Scientist: The target is an HTH LysR-type domain-containing protein from an unclassified Pseudomonas: MLDDLHSTDLNLMVVFATLMHERSVTLCAARLAVRQSTISGSLARLRTLFDDPLFIRAGRGVRPTQKALELARSIGPALELLHAALTHDCSSLSTESPTESPTQAIPNP

The starting design is an antibody Fv, numbered sequentially along each chain: VH: EVQLVESGGGLVQPGGSLRLSCAASGFTDDDDETHWVRQAPGKGLEWVGAIDLEDGTTNYADSVKGRFTISADTSKNTAYLQMNSLRAEDTAVYYCARDHGEDKVITLKYWGQGTLVTVSS VL: DIQMTQSPSSLSASVGDRVTITCRASQVIFKDLAWYQQKPGKAPKLLIYAADKLQSGVPSRFSGSGSGTDFTLTISSLQPEDFATYYCQQSITNPLTFGQGTKVEIK

Co-folded model of the target and the binder:
Amino acid sequence: MLDDLHSTDLNLMVVFATLMHERSVTLCAARLAVRQSTISGSLARLRTLFDDPLFIRAGRGVRPTQKALELARSIGPALELLHAALTHDCSSLSTESPTESPTQAIPNP
Amino acid sequence: EVQLVESGGGLVQPGGSLRLSCAASGFTDDDDETHWVRQAPGKGLEWVGAIDLEDGTTNYADSVKGRFTISADTSKNTAYLQMNSLRAEDTAVYYCARDHGEDKVITLKYWGQGTLVTVSS
Amino acid sequence: DIQMTQSPSSLSASVGDRVTITCRASQVIFKDLAWYQQKPGKAPKLLIYAADKLQSGVPSRFSGSGSGTDFTLTISSLQPEDFATYYCQQSITNPLTFGQGTKVEIK
């Protein structure tokens, strides 16, 4: 069901994935072209959403918690699929898998 | 000049207690973590725990949780490892280490010389 | 906890040999991996951080590579001072964990 997704600010997932990659609030803000206070606010909302710190201070940046590592295994691939849809239509994605069993193509691989 | 010096190791009976110290000098920021890493004779390295020097947050390996306590006195630039209910398997050289400080990836760049703890009847 | 598995556990090599040590993480750790050298009676010494970055003062014959779960330390031309035990270590999350070590010995 999509009811839980409807009530969730999915842009928080982009912030999450960007922090997983950049490991820095400052670099995350730069990459998304927003102020650091915007990233800090999004992180606070993410912490509430998942009931976990997700990222803890480590040196001059941040380090993911075990919960964040678990979430990244599903959130990362989900965002990659969404990105592909937004920048390339389904015909572009289907081109990547036609040599296999194209008849079983779901947007699978 | 950056330096870490451990002290307080020695021989202790099972069930006993010992407190190790890690004296730091030459460090100029307070937002590093101090880590404790041990090595049993002839064995590999095992992380024991760490303390965040800014907010005092501690984390421990499961093998020592509930028995060991990490603390720090930033006015003395010293971290401590209080070891209680010691067991023979706690016998090891204990190192303190501090992270790189300038990279977003934690790496243990600075190490002390180690102090030997022997738990034996 | 993230298990770090090194291969081989030991190897014998001659001065001048190319030596390769591998490290595999049980979970994706991105590039949060360090390599340490340890000689008997001494503390570990950092060689490589962030999987492939050479620590200052470490000879350029040492290099690291890899990302995700599979990592490699390479010594391009082994020197007498390189006979030691090498450890990989993940730092992506607590508890920090080390590989079991790889002892490099004179053939």
């Amino acid at each position: 069901m999509l009811d839980d997704l409807h009530s969730t600010d999915l842009n928080l997932m982009v912030v999450f994935a960007t922090l997983m990659h950049e490991r820095s609030v400052t670099l995350c803000a730069a990459r998304l072209a927003v102020r650091q206070s915007t990233i800090s606010g999004s992180l606070a909302r993410l912490r509430t959403l998942f009931d976990d710190p997700l990222f803890i201070r480590a040196g001059r940046g941040v380090r993911p918690t075990q919960k964040a590592l678990e979430l990244a295994r599903s959130i990362g691939p989900a965002l990659e699929l969404l990105h592909a849809a937004l920048t390339h239509d389904c015909s572009s994605l289907s081109t990547e898998s036609p040599t296999e069993s194209p008849t079983q193509a779901i947007p699978n691989p | 000049e950056v330096q870490l010096v451990e002290s307080g190791g020695g021989l202790v009976q099972p069930g006993g207690s010992l407190r190790l110290s890690c004296a730091a000098s030459g460090f100029t920021d307070d937002d590093d973590e101090t880590h404790w890493v041990r090595q049993a004779p002839g064995k590999g390295l095992e992380w024991v725990g760490a303390i965040d020097l800014e907010d005092g947050t501690t984390n421990y390996a499961d093998s020592v949780k509930g028995r060991f306590t990490i603390s720090a006195d930033t006015s003395k630039n010293t971290a401590y490892l209080q070891m209680n209910s010691l067991r023979a398997e706690d016998t090891a050289v204990y190192y303190c280490a501090r992270d790189h400080g300038e990279d977003k990836v934690i790496t243990l760049k600075y190490w002390g010389q180690g102090t030997l703890v022997t738990v034996s009847s | 906890d993230i298990q770090m598995t090194q291969s081989p556990s030991s190897l014998s090599a001659s001065v001048g040999d190319r030596v390769t040590i591998t490290c595999r993480a049980s979970q994706v750790i991105f590039k949060d991996l360090a390599w340490y050298q340890q000689k008997p009676g001494k503390a570990p010494k950092l060689l490589i951080y962030a999987a492939d970055k050479l620590q200052s003062g470490v000879p350029s014959r040492f290099s690291g590579s890899g990302s995700g779960t599979d990592f490699t330390l390479t010594i391009s031309s082994l020197q007498p001072e390189d006979f030691a035990t090498y450890y990989c270590q993940q730092s992506i999350t607590n508890p920090l964990t080390f590989g079991q070590g790889t002892k490099v010995e004179i053939k």

How does it sit?

Colleague: Every structure and outcome here is computed, not measured. VH D29 and D31 form salt bridges with target R60, VH D52 and E54 with target R57, and VL D32 with target R23. CDR-H3 lies against target E22, R23, A58 and R63, CDR-L3 meets target R63, P64 and L69, and VL F30 rests on target M20.

Scientist: Would you expect VH G101F, in CDR-H3, to loosen the hold on the target?

Colleague: No, it is predicted to tighten it. Glycine only grazes target R60, whereas phenylalanine packs against target R23 and G61, probably filling vacant space. VH K104 also gains a salt bridge with target E22, though VH I106 leaves target R63. This mutant becomes the baseline.

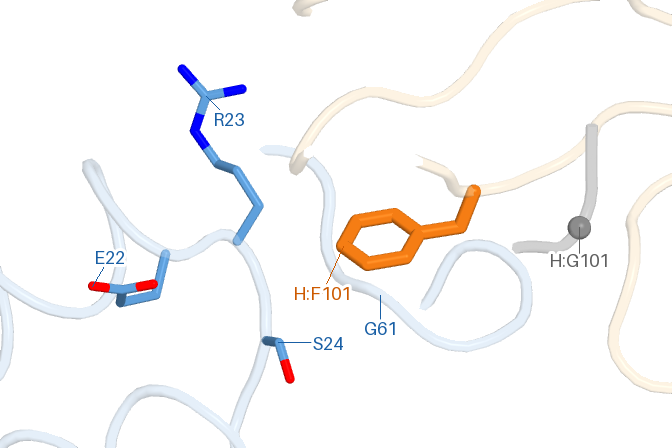
VH G101F near target E22, R23, S24 and G61, with the old side chain gray, the new one orange and target residues blue. Only one of the repeated predictions is pictured each time, with dashes for its possible hydrogen bonds; the text follows the consensus of the predictions, so the two can differ.

Scientist: Does VH K104R, in the same loop, make a better binder?

Colleague: Yes, a better predicted binder, and it stays. Both residues pair with target E22 and sit near the like-charged target R31. Arginine trades lysine's hydrogen bond to target H21 for packing, which may suit its broad, flat tip. VH F101 also reaches target L27, and VH I106 regains target R63.

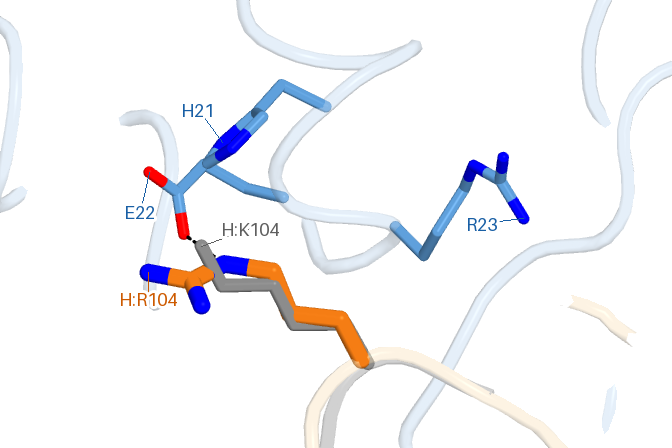
VH K104R with target H21, E22 and R23.

Scientist: If the baseline acquires VL N94Y, in CDR-L3, which way would binding move?

Colleague: Upward, by prediction, so it is kept. In the baseline, asparagine hardly reaches target R63. Tyrosine both packs against that arginine and hydrogen-bonds to it, which apparently outweighs VH F101 losing target L27.

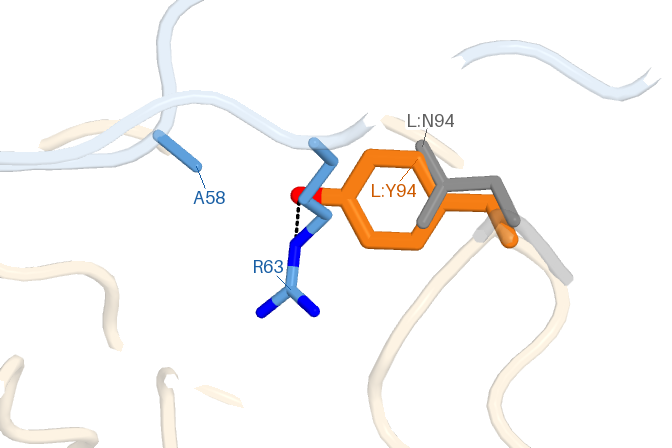
VL N94Y with target A58 and R63.

Scientist: Is the CDR-H3 mutant VH I106T better, worse or a tie?

Colleague: A computed tie, so isoleucine stays. Its packing on target G61 and R63 gives way to threonine's on target A58, while VL Y94 picks up target I56. The smaller branched residue seems to make an even trade.

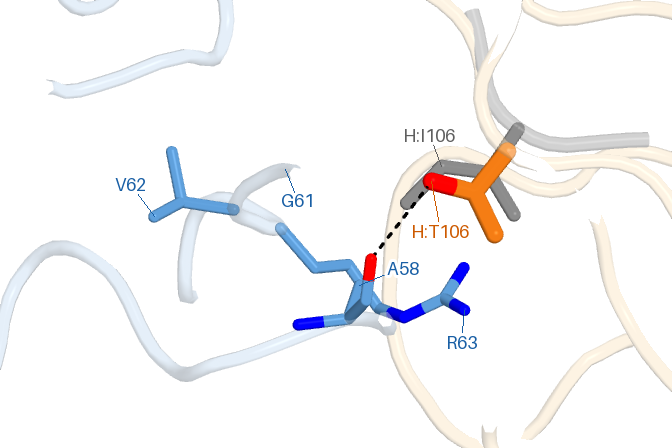
VH I106T with target A58, G61, V62 and R63.

Scientist: Does VH D31T, in CDR-H1, do anything to binding?

Colleague: Not really; it is modelled as neutral and not kept. Here aspartate only skims target G59 and R60. Threonine hydrogen-bonds to G59 backbone to backbone, a contact that needs no particular side chain.

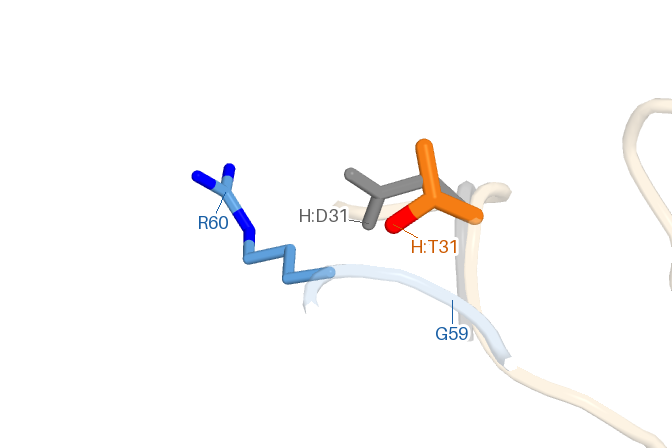
VH D31T with target G59 and R60.

Scientist: Would VL T93V, in CDR-L3, loosen the hold?

Colleague: No, the predicted hold is about the same, and threonine remains. Similarly shaped valine replaces the hydrogen bond to target P64's backbone with packing, and still touches target L69. VH D99 and I106 lose contact with target R63. Shape may matter more here than the hydroxyl.

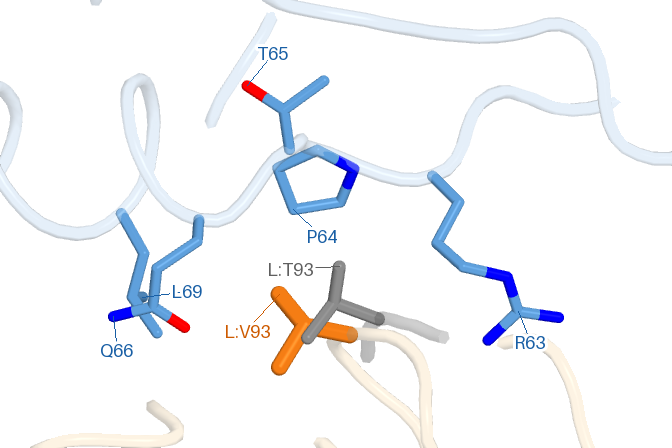
VL T93V with target R63, P64, T65, Q66 and L69.

Scientist: Does VH D32Y, in CDR-H1, improve the binder?

Colleague: Yes, in the prediction, and it joins the baseline. Both residues merely brush target G59, so the benefit may be indirect: VH D52 gains a hydrogen bond to that glycine's backbone, and VL Y94 packs against target I56.

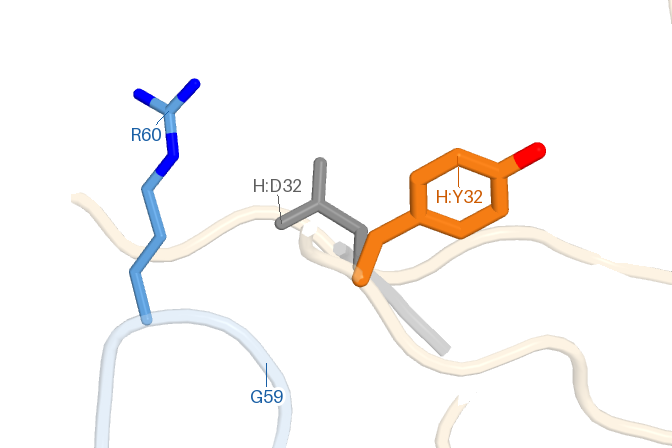
VH D32Y with target G59 and R60.

Scientist: Suppose we add VH E102I, in CDR-H3. Where does binding go?

Colleague: Steeply downward in the model, so glutamate stays. Neither residue touches the target consistently, though VL Y94 loses target I56 and VL L96 loses target R63. The contacts don't explain so large a drop; glutamate might support the loop's shape or complement the target's positive charge.

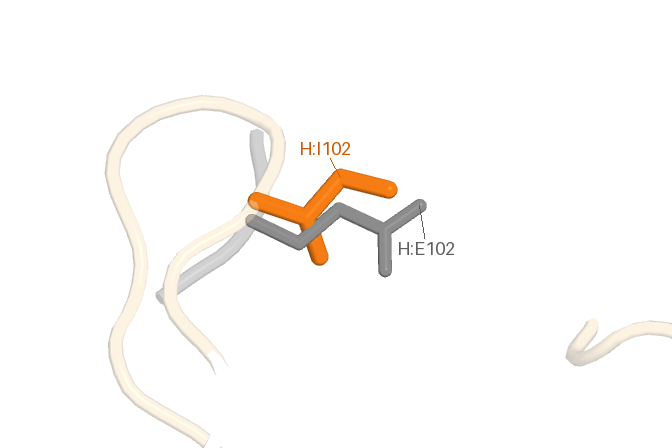
VH E102I, with no target residue close enough to draw.

Scientist: How would you label VH D29Y in CDR-H1 together with VH D55N in CDR-H2: better, worse or tied?

Colleague: Worse, as predicted binding goes, and neither is kept. VH D29's salt bridge with target R60 disappears, and tyrosine finds no lasting contact. VH position 55 only grazes target R57 either way. The lost bridge is the likelier cause, but this pair cannot separate them.

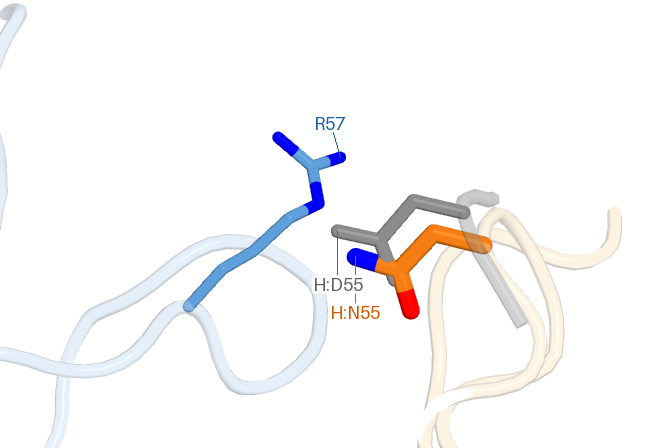
VH D55N with target R57.

Scientist: Do VL Q27V in CDR-L1 and VL I92M in CDR-L3 together affect binding?

Colleague: Yes, they greatly weaken predicted binding, and both are dropped. In the baseline, VL Q27 hydrogen-bonds to target Q66, and VL I92 nestles against target R23, P64 and L69. The mutant has no reliable pose, so its contacts are unknown and either substitution could be responsible.

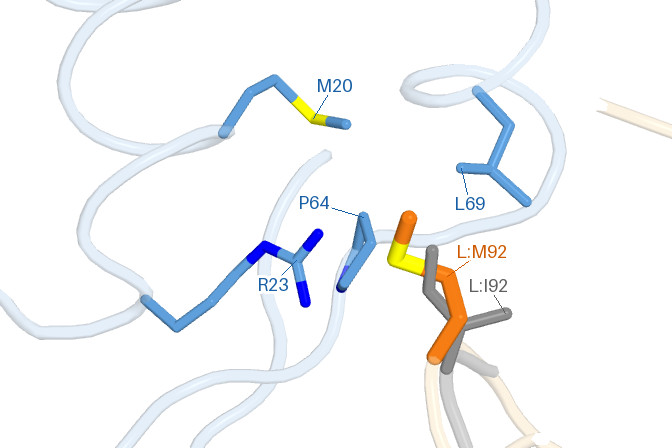
VL I92M with target M20, R23, P64 and L69.

Scientist: Would you expect VH I106H to loosen the hold?

Colleague: Yes, the computed hold loosens sharply, so isoleucine remains. It packs against target G61 and R63, while with histidine the complex cannot be placed confidently. Since threonine is tolerated, the trouble is probably the ring's bulk or shape rather than polarity alone.

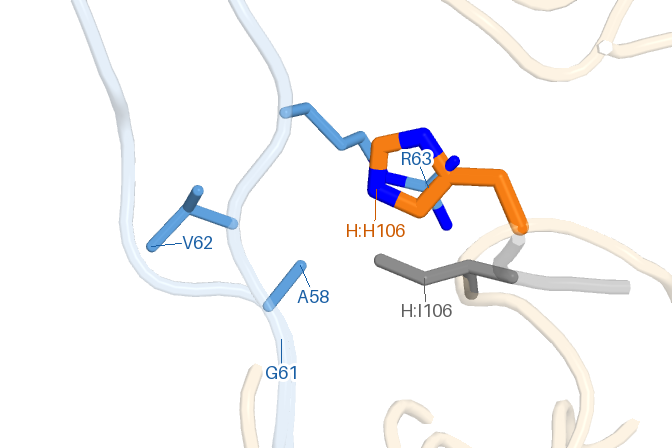
VH I106H, laid onto the earlier design's pose, with target A58, G61, V62 and R63.

Scientist: Do VH H100E in CDR-H3 and VL F30Y in CDR-L1 make a better binder?

Colleague: Yes, by prediction, and both enter the baseline. VH position 100 has no consistent target contact before or after, and VL Y30 rests on target M20 as phenylalanine does. Extra negative charge might suit this arginine-rich surface, but the contacts don't explain the gain, and neither substitution can claim it alone.

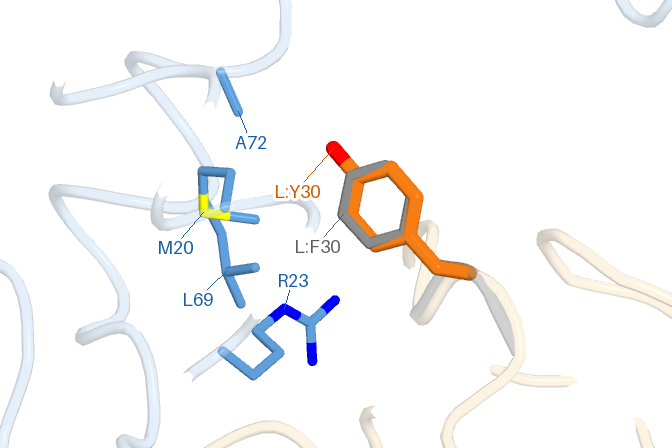
VL F30Y with target M20, R23, L69 and A72.

Scientist: With VL D32N, in CDR-L1, which direction would binding take?

Colleague: Far downward, the model says, so aspartate stays. Its salt bridge with target R23 becomes just a hydrogen bond. VH D31 and Y32 gain hydrogen bonds to target R60, while VH D52 loses packing on target R57. Asparagine is nearly aspartate's size, which points to the charge as what matters.

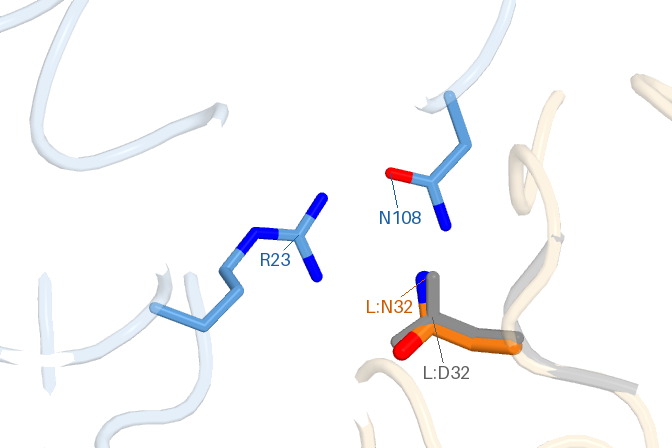
VL D32N with target R23 and N108.

Scientist: Better, worse or a tie for VH R104G?

Colleague: Much worse in the prediction, and not kept. Arginine packs against target H21 and E22 and forms a salt bridge with the latter; glycine scarcely touches target E22 and R23. VH F101 also loses target R60. Removing the side chain likely costs an anchor and leaves the loop floppier.

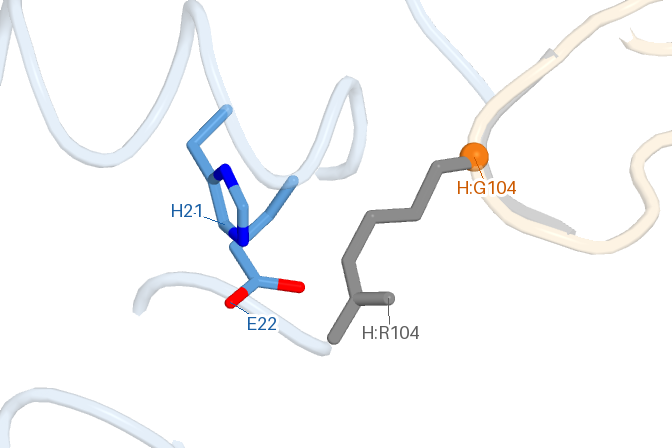
VH R104G with target H21 and E22.

Scientist: Does VH D29T change binding at all?

Colleague: Yes, it is expected to weaken it, so aspartate remains. Threonine makes no stable contact in place of the salt bridge with target R60. VH D31 gains a backbone hydrogen bond to R60 but loses a salt bridge with target R57, and VH D52 stops packing there. Both mutants lacking VH D29 decline, suggesting its charge matters.

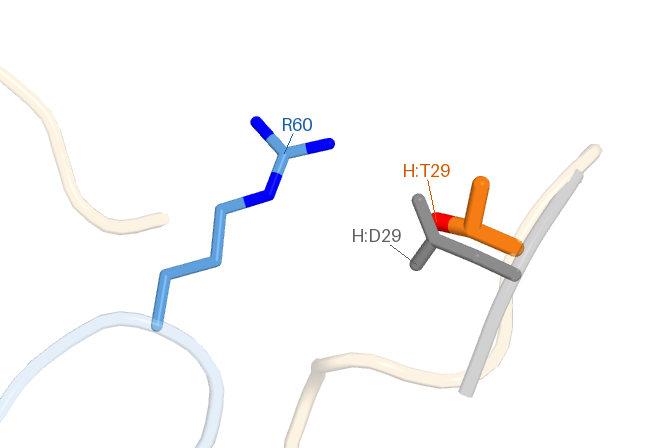
VH D29T with target R60.

Scientist: Would VH Y32W loosen the hold?

Colleague: No, the modelled hold is essentially unchanged, and tyrosine stays. Both rings barely reach target G59, so the larger one seems to be accommodated without adding anything.

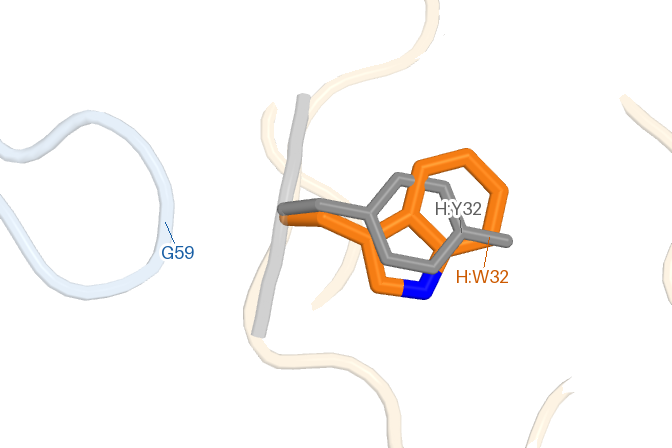
VH Y32W with target G59.

Scientist: Does VH Y32W combined with VL Y94R make a better binder?

Colleague: No, a far worse one by prediction, and neither is kept. Tryptophan still only brushes target G59 and is neutral alone, which implicates VL Y94R. Tyrosine's packing on target I56 and hydrogen bond to target R63 vanish, and arginine presses against R63, where like charges probably repel. At target R57, VH D55 gains a salt bridge while VH D31 and D52 each lose a contact.

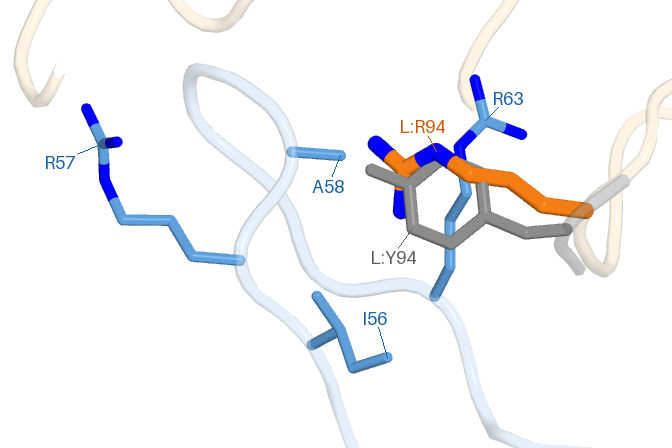
VL Y94R with target I56, R57, A58 and R63.

Scientist: If the baseline takes on VL I92P, which way would binding move?

Colleague: Sharply downward, as computed, so isoleucine stays. It packs against target R23, P64 and L69, whereas the proline mutant has no dependable pose. Proline may both remove that packing and distort CDR-L3.

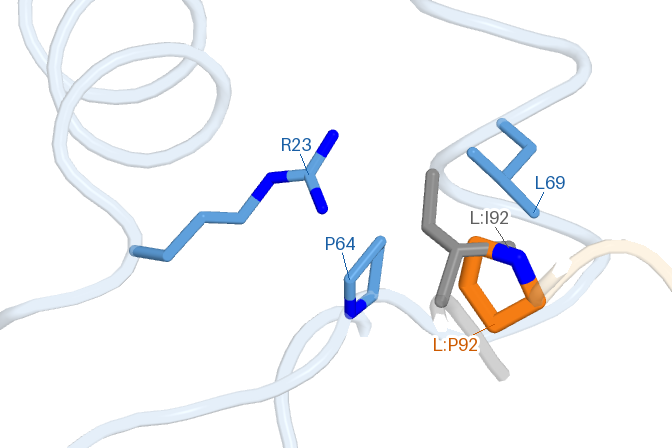
VL I92P with target R23, P64 and L69.

Scientist: Which design comes out best overall?

Colleague: The one carrying VH D32Y, H100E, G101F and K104R with VL F30Y and N94Y. Its predicted binding is far better than the starting design's, and its modelled interface is confident: VH: EVQLVESGGGLVQPGGSLRLSCAASGFTDDDYETHWVRQAPGKGLEWVGAIDLEDGTTNYADSVKGRFTISADTSKNTAYLQMNSLRAEDTAVYYCARDEFEDRVITLKYWGQGTLVTVSS VL: DIQMTQSPSSLSASVGDRVTITCRASQVIYKDLAWYQQKPGKAPKLLIYAADKLQSGVPSRFSGSGSGTDFTLTISSLQPEDFATYYCQQSITYPLTFGQGTKVEIK

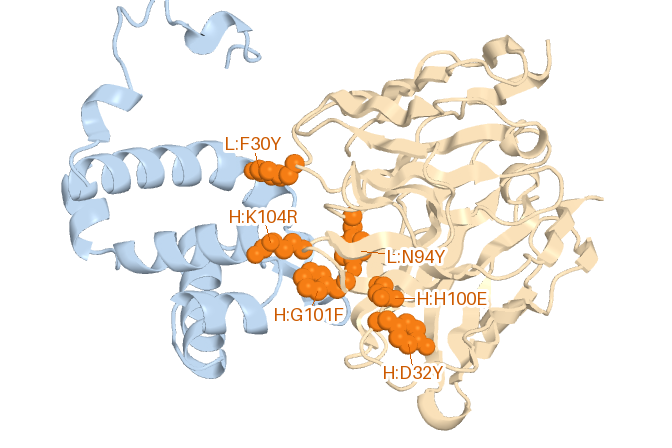
The final complex, with the target pale blue, the binder pale orange and side chains that differ from the start as orange spheres.

Scientist: So what does this target want from a binder?

Colleague: The predictions favor acids facing its arginines: VL D32 at target R23 and VH D29 at target R60. In the final model, VH D31 and D52 also pair with target R57, and VH E33 and D99 with target R63. Target E22 calls for the opposite charge, with arginine preferred at VH 104.

They also favor aromatic rings at VH 101, against target R23, S24, L27, R60 and G61, and at VL 94, against target I56 and R63. Tyrosine or tryptophan suits VH 32 despite little contact. Compact branched residues fit VH 106 beside the target's G61–R63 strand, and VL 92 and 93 against target P64 and L69.

They argue against neutralizing VL D32 or VH D29, stripping the side chain from VH 104, or placing arginine at VL 94, histidine at VH 106 or proline at VL 92. And lack of contact does not make a position free to change: isoleucine in place of VH E102 costs a great deal of predicted binding.